Substitutions in a minibinder against a bacterial DUF1579 protein

The starting design is a helical minibinder of 73 residues that lies across the strands of its target, a bacterial DUF1579 domain-containing protein.

Starting design: MRDISPEELVREIALLYYDGRKSDEEIARIFRRRVKKDGFTARELQRAFIAYYRENKDIDILSILVMLLYALR

Target: MTAPALSERLFAAGPHPDLGEHAATYGRLIGSWRGEYRDPHPAGDEVGPLEVHFGWALEGRAVQDVWLVPDAAAATRRRIMYGTTLRVFDATAKLWRVDWFNARRGAHVHLVGRRIGDDIVQTGYWDDRPQRWCFREVGADAFTWEAHGLDDDGVGWRLQTRFRLIRVR

Predicted starting complex, target first:
Amino acid sequence: MTAPALSERLFAAGPHPDLGEHAATYGRLIGSWRGEYRDPHPAGDEVGPLEVHFGWALEGRAVQDVWLVPDAAAATRRRIMYGTTLRVFDATAKLWRVDWFNARRGAHVHLVGRRIGDDIVQTGYWDDRPQRWCFREVGADAFTWEAHGLDDDGVGWRLQTRFRLIRVR
Amino acid sequence: MRDISPEELVREIALLYYDGRKSDEEIARIFRRRVKKDGFTARELQRAFIAYYRENKDIDILSILVMLLYALR
């Protein structure tokens, strides 16, 4: 038997039994999705394609994803995204530790995730401001994803981007 | 008349969370009841949440506070 490769140690076929009911927080997202981003802009929103893929990882104790805006031939696209999120359940705190890395930008965001109904609310904090990244209305075939930061008065939520995703069959 | 300030409610939620004896659902019921009783607005609660985080640097508490306010809508 040969030594296991990274992919064999990273990927898992399903959730670990120790997750119990918490497997359902991100487990509904497993699979591949395609859709579009919409970024607000004064001259008209910037719209473009994206894809995301979710899988069980690390003995099924984690969910990992890859988000990609395809590198189209058009050099004018503003959104640069090819990255991964690792989502690990913290059984002591009973919440999810979420770390996003956008490799094309060298960027990192840490968030804490909690489920409410068909939604997942992820909270981060950077640049002296909270951030709220939500999966909304997660169903078998579609979900919406939204990022909110603070508005100009430093208190209310302002939408920064929205994604619409449809499951690839 | 309010019995407590938004800042005092945030501190109460933090104590309940770290006491560890109540579920998130039980904490949500307490929060919802206090918001209804004292008529807190979403904006003043969020201001109190942010102020608490800036002082304590506790993302786990900020996360539950953000989720609790999200659930009211």

Binder helix 4 runs along the strands, from Ile59 against target Val112 to Tyr70 beside target Val121 and Arg132. Helix 3 meets target Tyr125, Trp157 and the loop around Val155, while binder Tyr17 and Asp24 reach target Arg114. All substitutions are in the binder, and every residue numbered above 73 is the target's. The structures and binding changes described here are computational predictions, not observations.

1. Would Asp24Asn be predicted to mature affinity? Result: No, predicted affinity stays about flat. In helix 2, Asp24 forms a salt bridge with target Arg114, whereas the neutral amide only grazes Arg114 and Arg115. The bridge seems to add little. The starting design remains the running best.

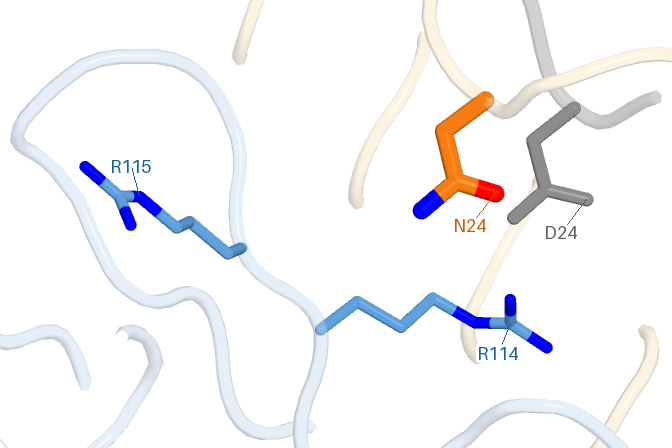
Asp24Asn beside target Arg114 and Arg115, with the old side chain gray, the new one orange and target residues blue. Here and below, any dashes link polar atoms that lie close in one sampled model; only those that persist from model to model count as bonds in the text.

2. Is Tyr70Glu harmful or helpful to the modelled complex? Result: Very harmful. The tyrosine in helix 4 lies against target Ile116, Asp119, Val121, Arg132 and Cys134 and hydrogen-bonds to Asp119. Glutamate keeps Val121 and forms salt bridges with Arg132 and Arg136, but pairing charges apparently cannot replace a broad ring. The mutant is dropped.

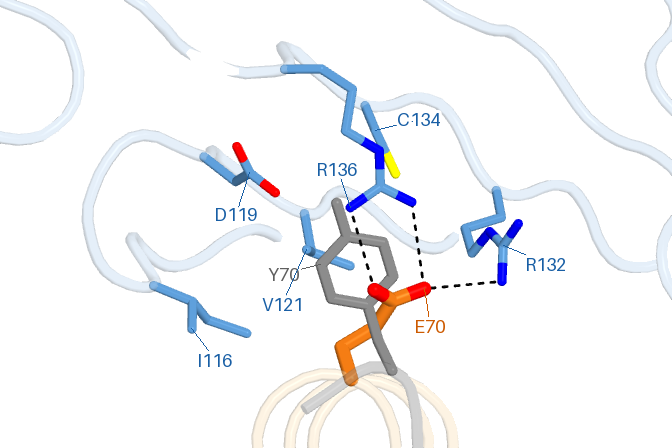
Tyr70Glu among target Ile116, Asp119, Val121, Arg132, Cys134 and Arg136.

3. If we introduce Tyr70Ala, should we expect the binder to improve? Result: No, expect a large decline. Alanine touches only target Ile116 and cannot hydrogen-bond to Asp119. A methyl group probably leaves too much of this patch uncovered, and tyrosine stays.

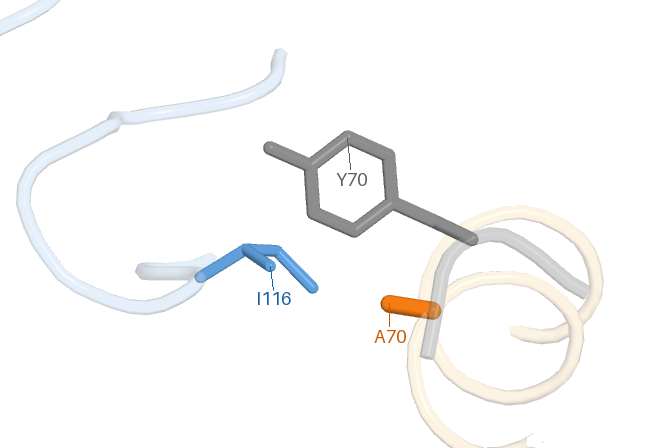
Tyr70Ala near target Ile116, with the old binder laid onto the new pose.

4. How does Ile59Leu change predicted binding? Result: It boosts it. Leucine keeps this helix 4 position against target Val112 and Gly124 and also reaches Thr123. Moving the branch farther from the backbone may fit the strands better, and leucine generally suits a helix. Although binder Gln46 loses its hydrogen bond to target Trp157, this mutant becomes the running best.

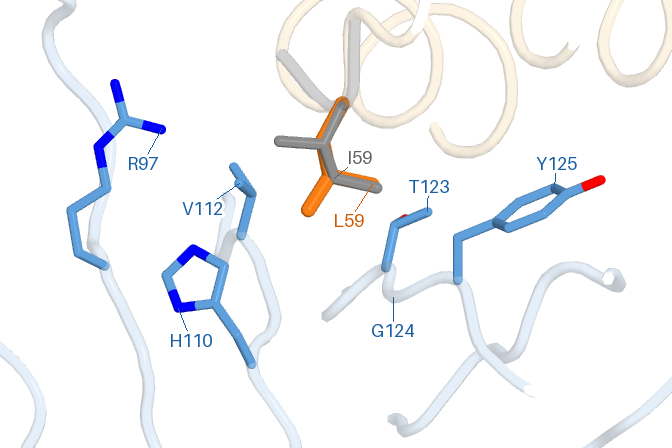
Ile59Leu with target Val112, Thr123, Gly124 and their neighbours.

5. Would Asp60Glu count as affinity-maturing in the predictions? Result: No, it erodes predicted affinity. Either acid touches target Leu95 and pairs with Arg97, but the mutant loses the backbone hydrogen bond to Arg114. Binder Tyr53, Arg54 and Leu62 also part from target Tyr125. The longer side chain may shift how helix 4 sits, and Asp60 stays.

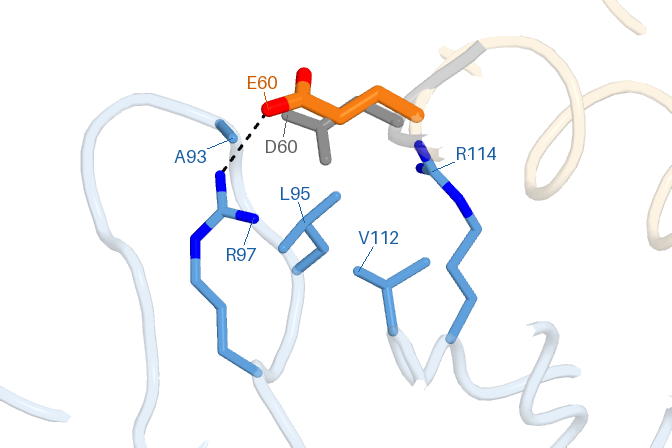
Asp60Glu with target Ala93, Leu95, Arg97, Val112 and Arg114.

6. Does Tyr70Thr harm or help the modelled complex? Result: It harms it greatly. Threonine hydrogen-bonds to target Arg132 but gives up the ring's packing, along with the hydrogen bonds that tyrosine makes to Asp119 and Arg136 in the running best. Like glutamate and alanine, it seems unable to cover the patch, and it is discarded.

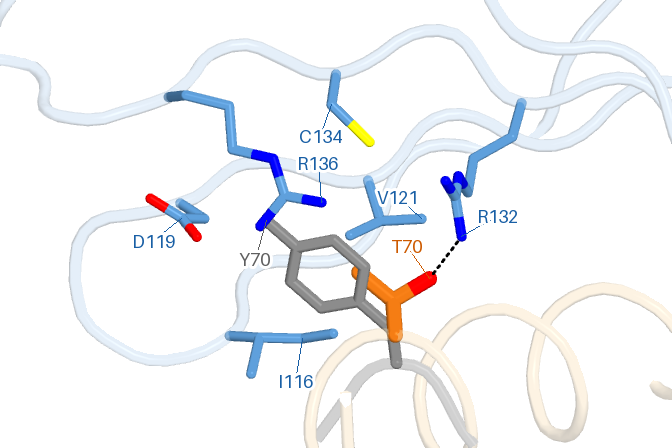
Tyr70Thr among target Ile116, Asp119, Val121, Arg132, Cys134 and Arg136.

7. Should we expect Gln46Lys to improve the binder? Result: No, expect a decline. Glutamine in helix 3 rests against target Val155 and Trp157. Lysine keeps Val155, hydrogen-bonds to its backbone and trades Trp157 for Leu150. Nearby, binder Arg43 loses its salt bridge and Arg47 leaves the target, so another positive charge may unsettle this stretch. Gln46 is kept.

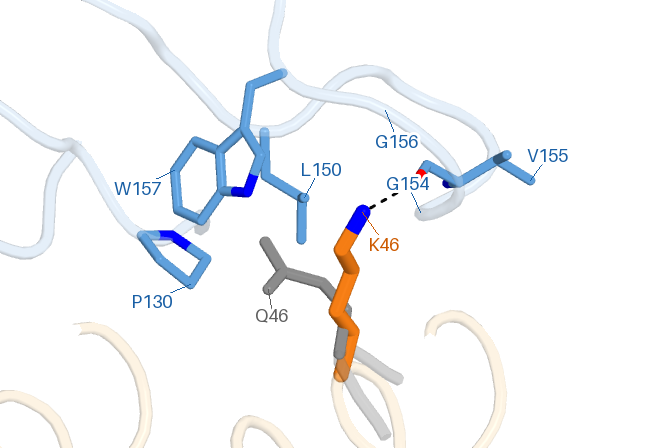
Gln46Lys with target Leu150, Val155, Trp157 and surrounding residues.

8. What does Arg43Tyr do to predicted binding? Result: It erodes it. Arginine in helix 3 forms a salt bridge with target Asp153 and touches Val155. Tyrosine touches both and hydrogen-bonds to Asp153, while binder Arg54 and Leu62 lose target Tyr125. The bulky ring may sit awkwardly against the loop, though the contacts give no clear cause. The mutant is set aside.

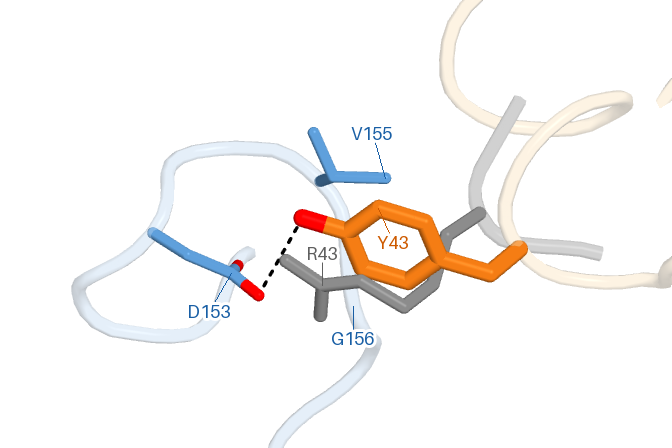
Arg43Tyr beside target Asp153, Val155 and Gly156.

9. Is Arg47Gln predicted to be an affinity-maturing change? Result: No, computed affinity hardly moves. Arginine in helix 3 leans on target Val155, whereas glutamine finds no lasting partner. That contact may be dispensable, or offset by new hydrogen bonds from binder Gln46 to target Val155 and Trp157. The running best is unchanged.

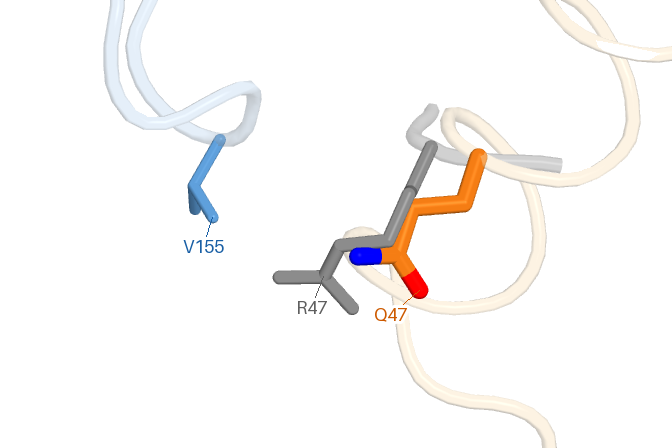
Arg47Gln near target Val155.

10. Is Tyr53Arg helpful or harmful to the predicted complex? Result: Very harmful. Both side chains reach from helix 3 to target Tyr125, but the mutant loses contacts along that helix at Gln46, Arg47 and Arg54. These losses alone do not explain so large a drop. A flexible, charged chain is plausibly a poor replacement for one aromatic ring against another. Tyr53 stays.

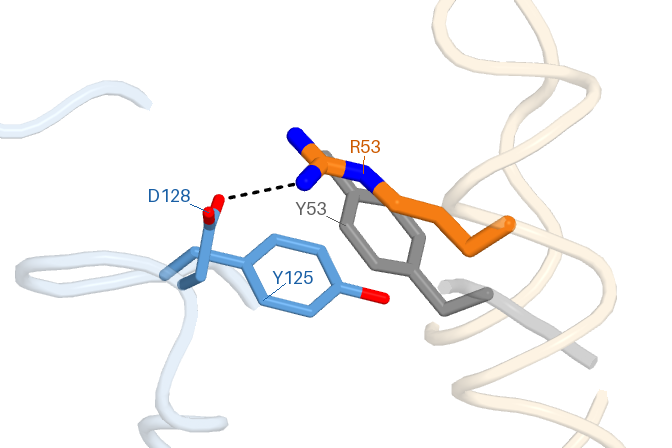
Tyr53Arg with target Tyr125 and Asp128.

11. If we introduce Leu59Met, is improvement expected? Result: No, expect no meaningful change. Methionine holds target Val112 and Gly124 but loses Thr123, which binder Ser63 now touches. The site appears to accept either hydrophobic side chain, and leucine is carried forward.

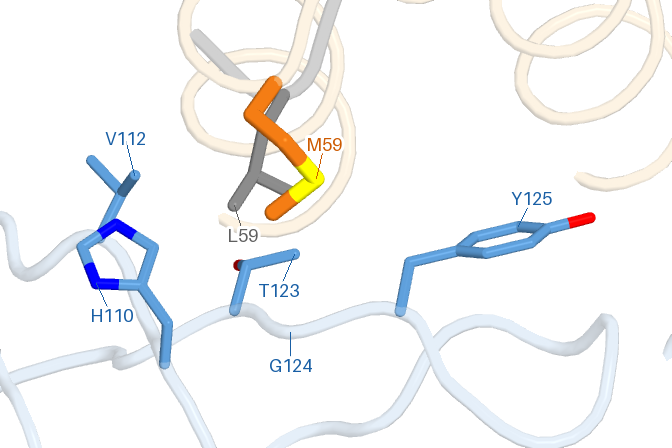
Leu59Met with target His110, Val112, Thr123, Gly124 and Tyr125.

12. How does Arg43Gln alter computed binding? Result: It leaves it about as is. Glutamine keeps the contact with target Val155 without the salt bridge to Asp153. Binder Gln46 exchanges its packing for hydrogen bonds to the backbone of target Gly154 and Val155, which may compensate. The substitution is not adopted.

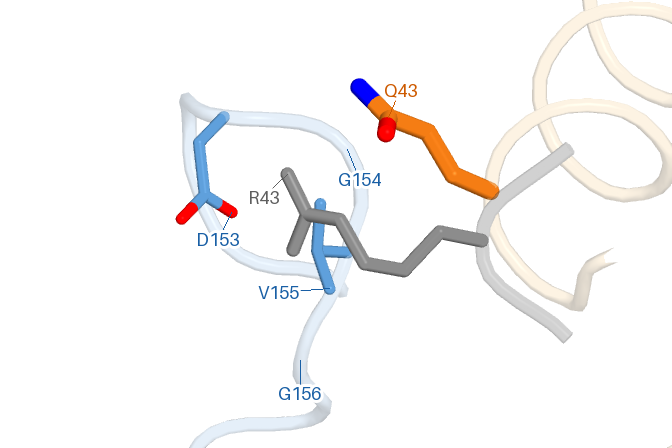
Arg43Gln beside target Asp153, Gly154, Val155 and Gly156.

13. Would Arg43Ala be expected to mature affinity? Result: No, predicted affinity stays roughly level. Even alanine touches target Val155, and binder Gln46 again turns to the loop's backbone. This suggests that neither a long side chain nor the bridge to Asp153 is needed here. The running best stands.

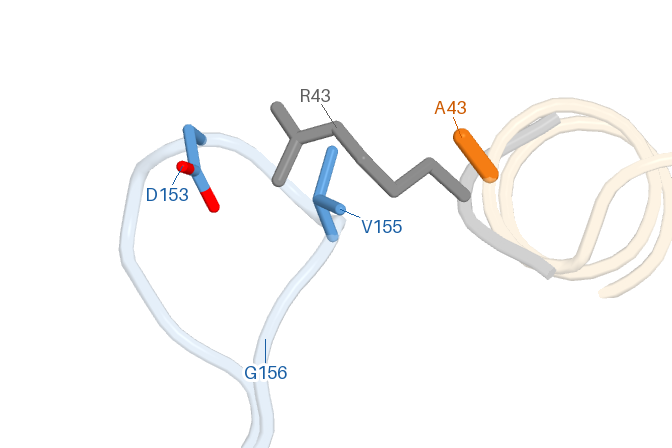
Arg43Ala beside target Asp153, Val155 and Gly156.

14. Is Arg43His harmful or helpful to the computed complex? Result: Neither; roughly neutral. Histidine likewise keeps target Val155 and loses the bridge to Asp153. Since this smaller ring is tolerated, the decline with tyrosine probably reflects its particular size or shape rather than the missing charge. Arg43 remains.

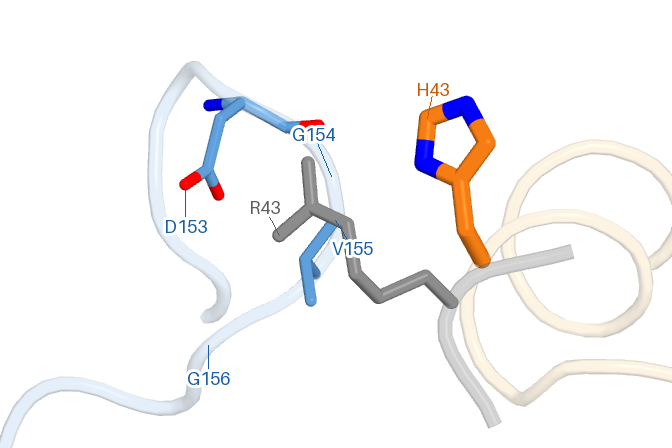
Arg43His beside target Asp153, Gly154, Val155 and Gly156.

15. With Arg47Pro, should we expect a better binder? Result: No, expect little change. Proline touches target Val155 as arginine does. Binder Gln46 gains contacts with target Leu150 and Trp157, while Arg54 and Leu62 lose target Tyr125. Proline usually strains a helix, and the contacts do not explain why it is tolerated here. Arg47 is retained.

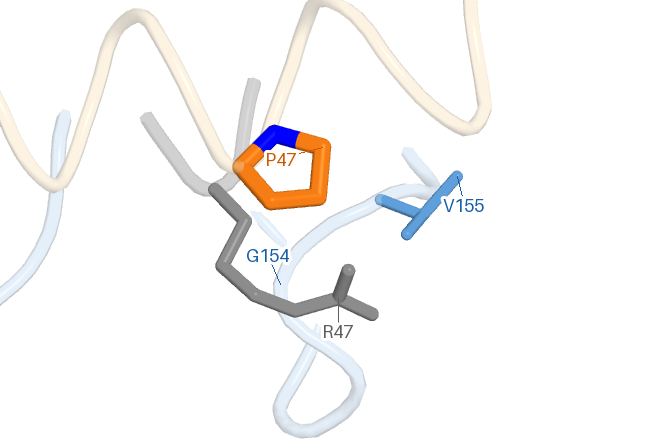
Arg47Pro near target Gly154 and Val155.

16. What does Met67Ser do to modelled binding? Result: It boosts it. In the running best, this helix 4 methionine lies against target Arg114, whereas serine touches Ile116. Binder Asp60 and Ser63 give up hydrogen bonds to Arg114, and Ser63 gains one to the backbone of target Val112. The smaller side chain may let the helix settle more comfortably on the strands. The substitution is kept.

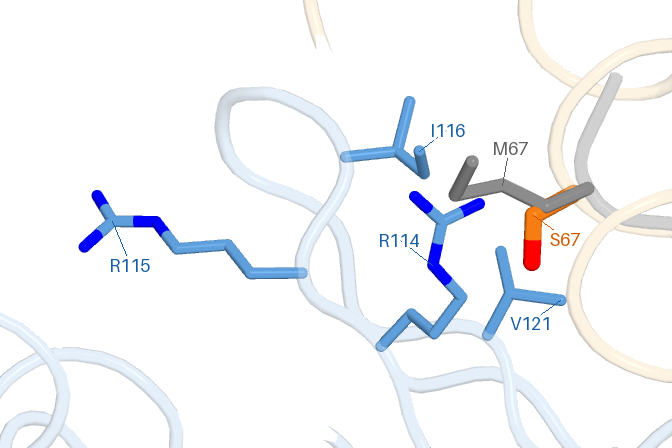
Met67Ser with target Arg114, Arg115, Ile116 and Val121.

The best design overall is Ile59Leu + Met67Ser. It is predicted to bind far better than the starting design, and its interface is modelled with confidence.

Final design: MRDISPEELVREIALLYYDGRKSDEEIARIFRRRVKKDGFTARELQRAFIAYYRENKDLDILSILVSLLYALR

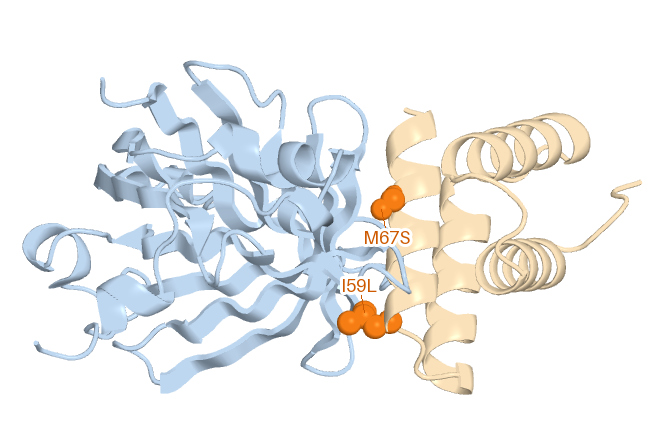
The final complex, with the target pale blue, the binder pale orange and the side chains of Ile59Leu + Met67Ser as orange spheres.

Against this target, the predictions favor a binder anchored by tyrosines: Tyr70 over the patch around target Asp119, Val121, Arg132 and Cys134, and Tyr53 against target Tyr125. Along helix 4, they prefer leucine or methionine at 59 over target Val112 and Gly124, the shorter acid at 60 beside target Arg97, and a small serine rather than methionine at 67. In helix 3, neutral glutamine at 46 suits target Val155 and Trp157.

Binder positions 24, 43 and 47 are more forgiving, and the salt bridges from 24 and 43 appear individually dispensable. The predictions weigh most heavily against a small or acidic residue at 70 and arginine at 53, and they also disfavor glutamate at 60, lysine at 46 and tyrosine at 43.